User: A tryptophan sits on a helix among charged and hydrophobic neighbors in this site on a helix-turn-helix transcriptional regulator from Rhizobium meliloti. I have an antibody Fv modeled against it.

Target: MNQQDCIERLRMRPAPRTFGHYDHNYQTISERQKEIIWLLSTGKEHQDIAEMLGICLMTVTRHLQRAKNATGCPTTTALIAHCLRRGIIQ

Starting Fv: VH: EVQLVESGGVVVQPGGSLRLSCAASGFTLSRYTMSWVRQAPGKGLEWVSLISQVLNSKYYADSVKGRFTISRDNSKNSLYLQMSSLRAEDTALYYCASGGVYRSGGRKYRMDVWGKGTTVTVSS VL: DIQMTQSPSSLSASVGDRVTITCQASQVVIIDVNWYQQKPGKAPKLLIYDASNLQTGVPSRFSGSGSGTDFTFTISSLQPEDIATYYCQQKDDEPRTFGPGTKVDIK

Co-folded model of the target and the binder:
Amino acid sequence: MNQQDCIERLRMRPAPRTFGHYDHNYQTISERQKEIIWLLSTGKEHQDIAEMLGICLMTVTRHLQRAKNATGCPTTTALIAHCLRRGIIQ
Amino acid sequence: EVQLVESGGVVVQPGGSLRLSCAASGFTLSRYTMSWVRQAPGKGLEWVSLISQVLNSKYYADSVKGRFTISRDNSKNSLYLQMSSLRAEDTALYYCASGGVYRSGGRKYRMDVWGKGTTVTVSS
Amino acid sequence: DIQMTQSPSSLSASVGDRVTITCQASQVVIIDVNWYQQKPGKAPKLLIYDASNLQTGVPSRFSGSGSGTDFTFTISSLQPEDIATYYCQQKDDEPRTFGPGTKVDIK
Repeated sequence: MNQQDCIERLRMRPAPRTFGHYDHNYQTISERQKEIIWLLSTGKEHQDIAEMLGICLMTVTRHLQRAKNATGCPTTTALIAHCLRRGIIQ
Repeated sequence: EVQLVESGGVVVQPGGSLRLSCAASGFTLSRYTMSWVRQAPGKGLEWVSLISQVLNSKYYADSVKGRFTISRDNSKNSLYLQMSSLRAEDTALYYCASGGVYRSGGRKYRMDVWGKGTTVTVSS
Repeated sequence: DIQMTQSPSSLSASVGDRVTITCQASQVVIIDVNWYQQKPGKAPKLLIYDASNLQTGVPSRFSGSGSGTDFTFTISSLQPEDIATYYCQQKDDEPRTFGPGTKVDIK
């Protein structure tokens, strides 16, 4: 899934389905993930973020991968853009 | 000297409300992740809540979500835990704790500051 | 939520003995595990952070190892002042769950 497909899917989010199951790529992201994404949007690097949050670098990366999976965003750039356009971060 | 001092623990009835306070001295509380950790009599440690220095994000254990609210007042250098709908299982010693990393002399250090705790008893 | 288990729940050992405590996470936590010491009537104290790093001011007889889900805490030579309960805690994700604790006594 390319960046444009991710953006379009997320901007055009449909009403909740009646199936009773969400695709995990449409789940809400966690408060920790929002903090990491917000810090990235201010220009912080992954190592700086790890230090600020008191977690290891690999954990920062894993939180970001989980957020990409939950939103269907293929890249961190797409993830940041998604979160800004949807008002998830400001 | 860095210090955290909790206060506000008392005996309350089930369903009651209570606000715990934690005053910090010797450091600026808003620069660090702040937590509440509780310990029921004879039991282990249970993480309760955390407020992050980033976006002031607030996190709660499932056992307290919707009933407890963490907050801080930077002007008073203090952390709070507003508790409502109290239950017998909330009876515990409540600790305030600071975590995160600080720098001194170009080196990184782990913050590990705990108060002595304040006791909350929820009893009929 | 990530569950943390500890083994053993309690132990008694002689001064000078090597003591080993294990902790297991229900999910991968990489290395985001802390070890705390709590002496009777006192607040917890951080001994080991990020699985294997010794906190400033902590004696070198304390050590930690492990990654993923399995973690080990070791006291190389037990001293009388090490009577305490020891807790692991994961900080990989919220809530930052503690293990149930391991009570260490002297014979």

How should I read the comparisons?

Model: Every complex is a model and every binding outcome a prediction, with nothing measured. Numbering is sequential along each chain. Binder residues carry VH or VL, and the others are the target's.

User: Would VL D32Y be preferred over the starting design?

Model: No, it is predicted to bind far worse. The CDR-L1 aspartate nestles against I55 and C56, hydrogen bonding to T59 and the C56 backbone. Tyrosine yields no reliable pose, perhaps because this spot needs a short hydrogen-bond acceptor.

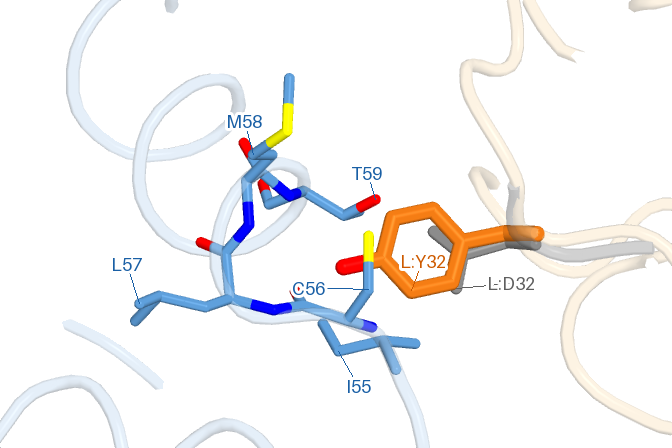
VL D32Y overlaid on the earlier pose near I55, C56 and T59, with the old side chain gray, the new orange and the target blue. These views use one predicted model apiece and draw its polar contacts as dashes; the discussion ignores those that don't recur across predictions.

User: How does VH S52A compare with the running best?

Model: It falls far short in predicted affinity. The CDR-H2 serine hydrogen bonds to E35. Alanine lacks the hydroxyl and gives no dependable pose, suggesting that this bond anchors the loop.

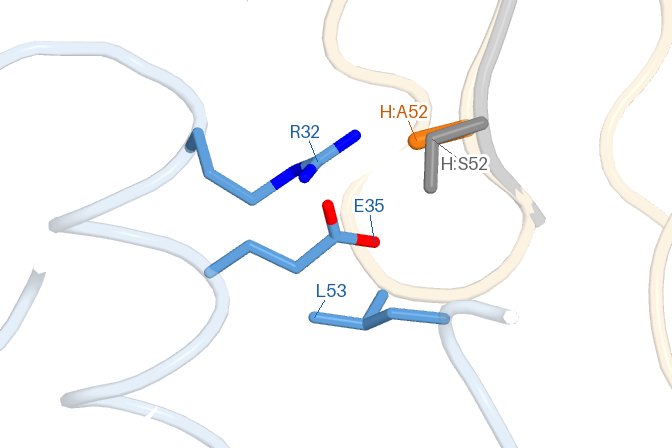
VH S52A beside R32, E35 and L53.

User: Would VH V101H/R103Y with VL V28D tighten or loosen the grip?

Model: Neither, the prediction suggests. In CDR-H3, VH H101 gains a hydrogen bond to the E51 backbone, while VH Y103 gives up the salt bridge to E51. VL D28 forms one with R62. These changes may cancel, and the starting design stays.

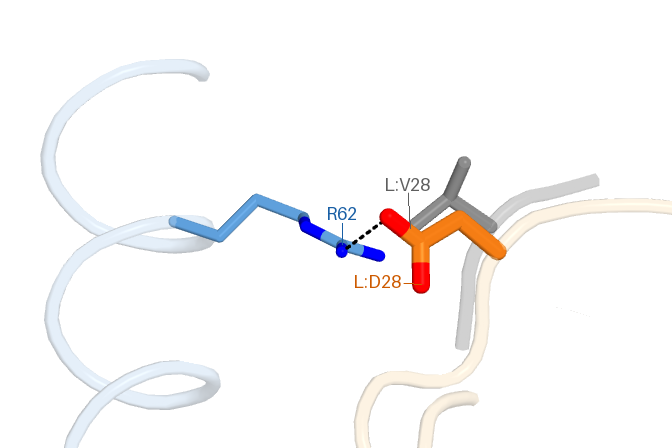
VL V28D beside R62.

User: Is VL D92A a tighter or a looser binder?

Model: Far tighter in the model, so it becomes the running best. The CDR-L3 alanine keeps a backbone hydrogen bond to H63 but loses aspartate's hydrogen bond to T59 and salt bridge with R62. VL I30 also leaves R62. These losses don't explain the gain, though burying the carboxylate may cost more than its bonds repay.

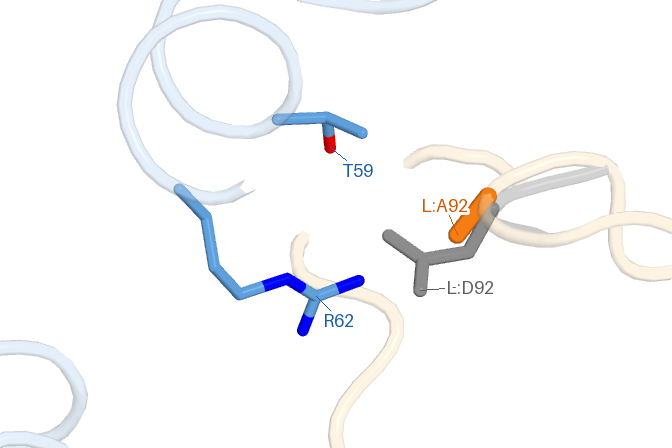
VL D92A near T59 and R62, with the old binder overlaid on the new pose.

User: Estimate whether VL V28I improves, impairs or maintains binding.

Model: It is expected to maintain it. Valine's backbone now hydrogen bonds to R62, whereas isoleucine only grazes that residue. The bond seems to matter little, and valine stays.

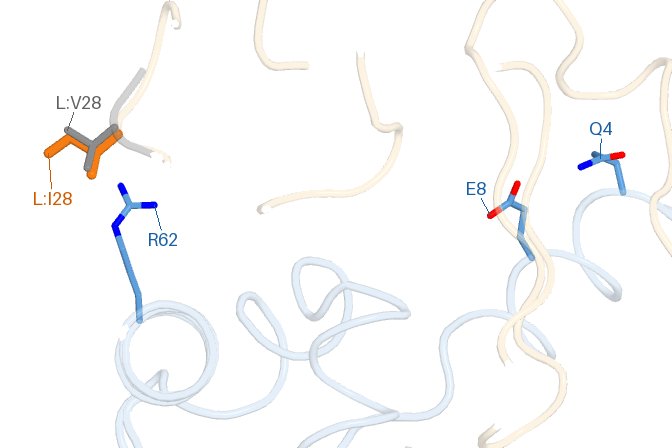
VL V28I near Q4, E8 and R62.

User: Would VH L55W with VL I30H/D32L be preferred over the running best?

Model: No, predicted binding is far weaker. VH L55 lies against E35 and W38, but tryptophan merely brushes E35. Both new VL residues lose steady contact with the patch around C56. The pose shifts and VH S57 lets go of E35. No single swap can be blamed.

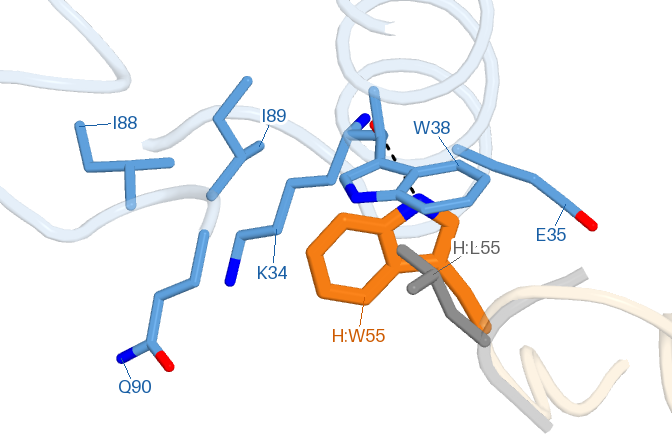
VH L55W near K34, E35 and W38.

User: How does VH L55E/Y59L/K108E compare in affinity?

Model: It is predicted to fall far short. VH E55 leaves E35 and W38, and VH E108 leaves E51, plausibly repelled by those acids. VH L59 still touches E31 but lacks tyrosine's hydrogen bonds to E35 and the R32 backbone. New VL contacts apparently fail to compensate.

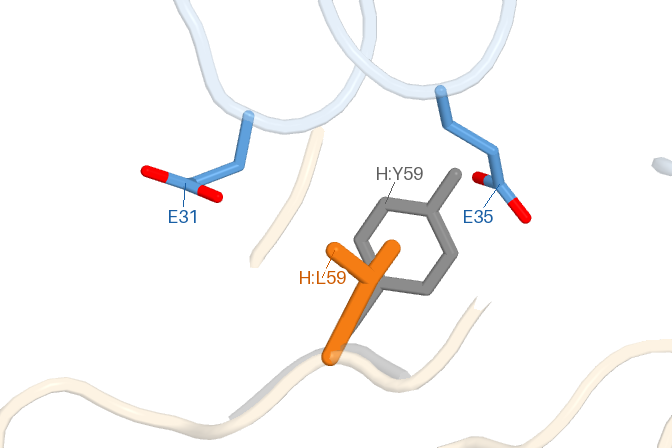
VH Y59L near E31 and E35, with the old binder overlaid on the new pose.

User: Would VH L55M tighten or loosen the grip?

Model: Neither, by prediction. Methionine, also hydrophobic and similar in size, rests against E35 and W38 as leucine does. Leucine is kept.

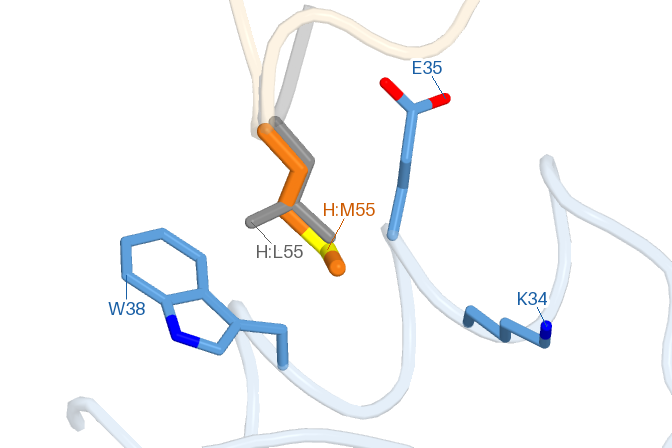
VH L55M beside K34, E35 and W38.

User: Is VH L55F tighter or looser than the running best?

Model: Looser, as modeled. Phenylalanine keeps W38 but loses E35, as does VH S57, and VL D93 loses its salt bridge with R66. Despite new contacts elsewhere, the rigid ring seems to fit less well than an aliphatic chain.

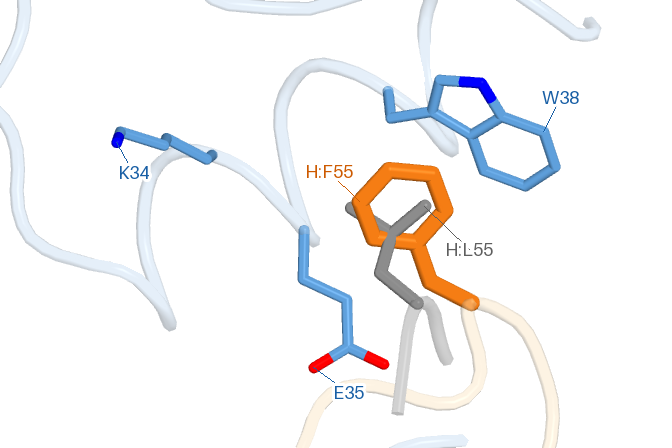
VH L55F beside K34, E35 and W38.

User: Does VL D32R improve, impair or maintain binding?

Model: It is expected to impair it severely. Arginine is long and positive, cannot replace aspartate as an acceptor for C56 and T59, and gives no reliable pose. Like tyrosine, it is probably too large here.

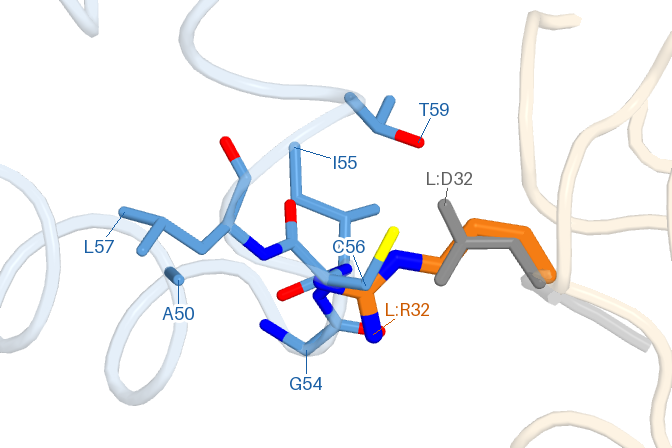
VL D32R overlaid on the earlier pose near I55, C56 and T59.

User: Would VH Q53Y/V54I with VL D93E be preferred?

Model: Yes, it is predicted to bind better and becomes the running best. VH Y53 keeps the hydrogen bond to the M52 backbone and adds packing against that residue. VH I54 retains E35, W38 and L39 while trading L53 for M52, and VH L55 gains a backbone hydrogen bond to E35. VL E93 preserves the salt bridges with R62 and R66. Fuller hydrophobic coverage may help, but no swap is tested alone.

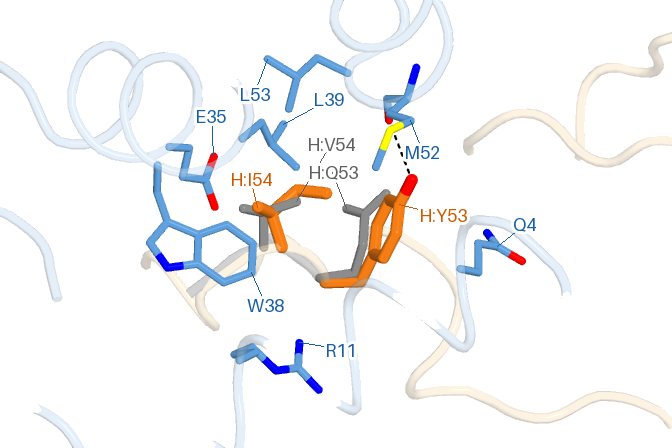
VH Q53Y/V54I near E35, W38, L39 and M52, with the old binder overlaid on the new pose.

User: How does VH L55K compare with the running best?

Model: It falls far short in the prediction. Lysine still touches W38, but despite its opposite charge it loses leucine's packing and backbone hydrogen bond with E35. VH S57 also loses E35, and VH Y59 its bond to the R32 backbone. The position appears to need a nonpolar side chain.

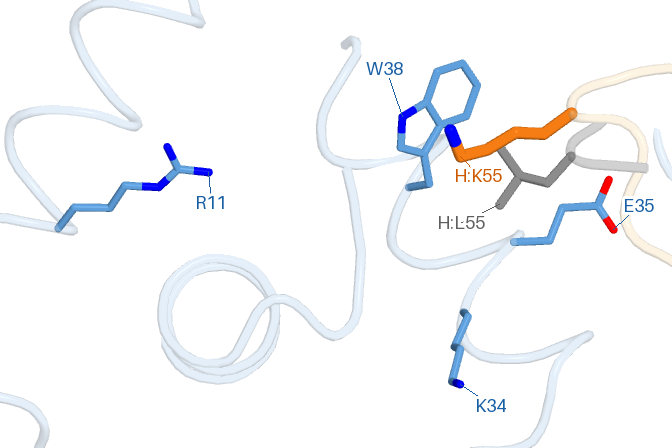
VH L55K near K34, E35 and W38.

User: Would VH R31K/S52D/Y53R tighten or loosen the grip?

Model: Loosen it greatly, the model suggests. Neither VH R31 nor its replacement makes steady contact. VH D52 gains a salt bridge with R32 but puts a negative charge beside E35, where serine offers a hydrogen bond. VH R53 only skims E51 and M52, losing tyrosine's hold. Either change could contribute.

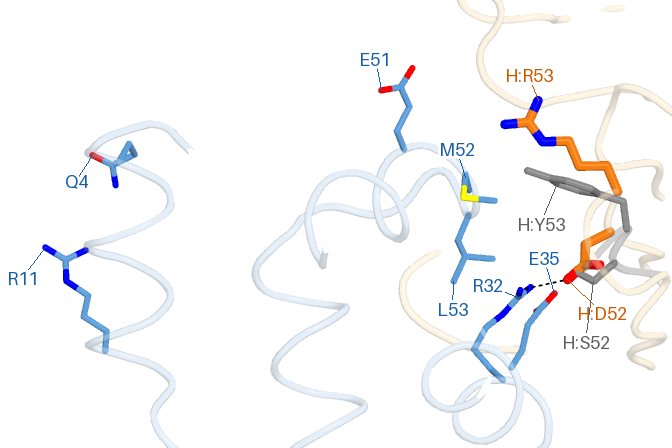
VH S52D/Y53R near R32, E35, E51 and M52.

User: Is VL I30F a tighter or a looser binder?

Model: Tighter by prediction, and it is carried forward. Isoleucine touches C56 and M58, while phenylalanine also reaches T59 and R62. The broader ring probably covers this surface more fully.

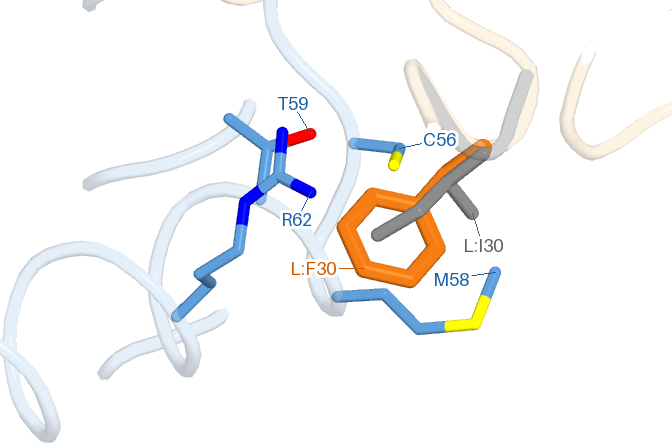
VL I30F beside C56, M58, T59 and R62.

User: Estimate the effect of VH Y32D/L50E with VL V28Y.

Model: It is expected to impair binding. VH E50 forms a salt bridge with R32, which leucine hardly reaches. VH position 32 still makes no steady contact, and VL Y28 keeps the backbone bond to R62. Although contacts appear at G54 and R66, VH V101, VH R103 and VH K108 all release E51, which may outweigh the gains.

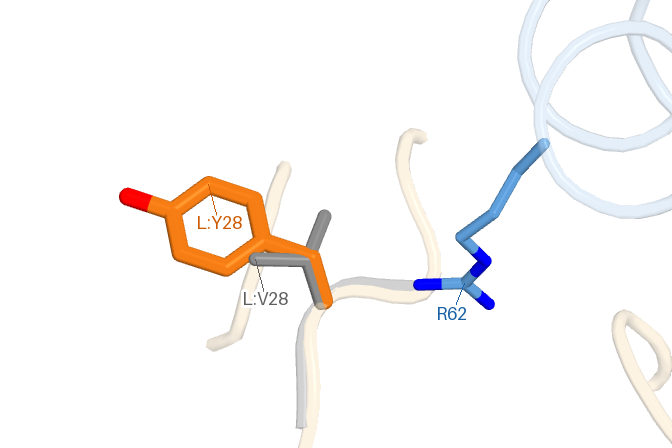
VL V28Y near R62, with the old binder overlaid on the new pose.

User: Which design is best overall?

Model: The one carrying VH Q53Y/V54I and VL I30F/D92A/D93E, predicted to bind far better than the start.

Final Fv: VH: EVQLVESGGVVVQPGGSLRLSCAASGFTLSRYTMSWVRQAPGKGLEWVSLISYILNSKYYADSVKGRFTISRDNSKNSLYLQMSSLRAEDTALYYCASGGVYRSGGRKYRMDVWGKGTTVTVSS VL: DIQMTQSPSSLSASVGDRVTITCQASQVVFIDVNWYQQKPGKAPKLLIYDASNLQTGVPSRFSGSGSGTDFTFTISSLQPEDIATYYCQQKAEEPRTFGPGTKVDIK

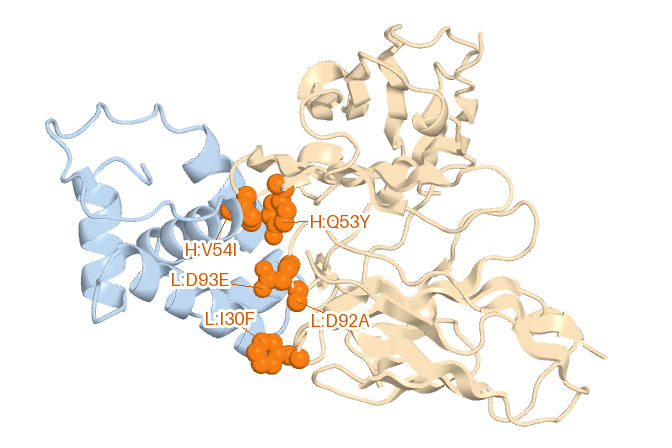
The final complex, with the target pale blue, the binder pale orange and changed side chains as orange spheres.

User: What does this target want from a binder?

Model: The predictions favor hydroxyls at VH S52 and VH S57 facing E35, with hydrophobic cover over W38, L39 and M52 from VH Y53, VH I54 and leucine or methionine at VH 55. Around C56 and T59, they favor the short acceptor VL D32 beside an aromatic VL F30, and alanine over aspartate at VL 92. The best model also pairs VH R103 with E51, VL E93 with R62 and R66, and VL E94 with R32.

They disfavor bulk at VL 32, rings or charges at VH 55, and probably acids next to E35 or E51. An extra salt bridge does not by itself signal better predicted binding.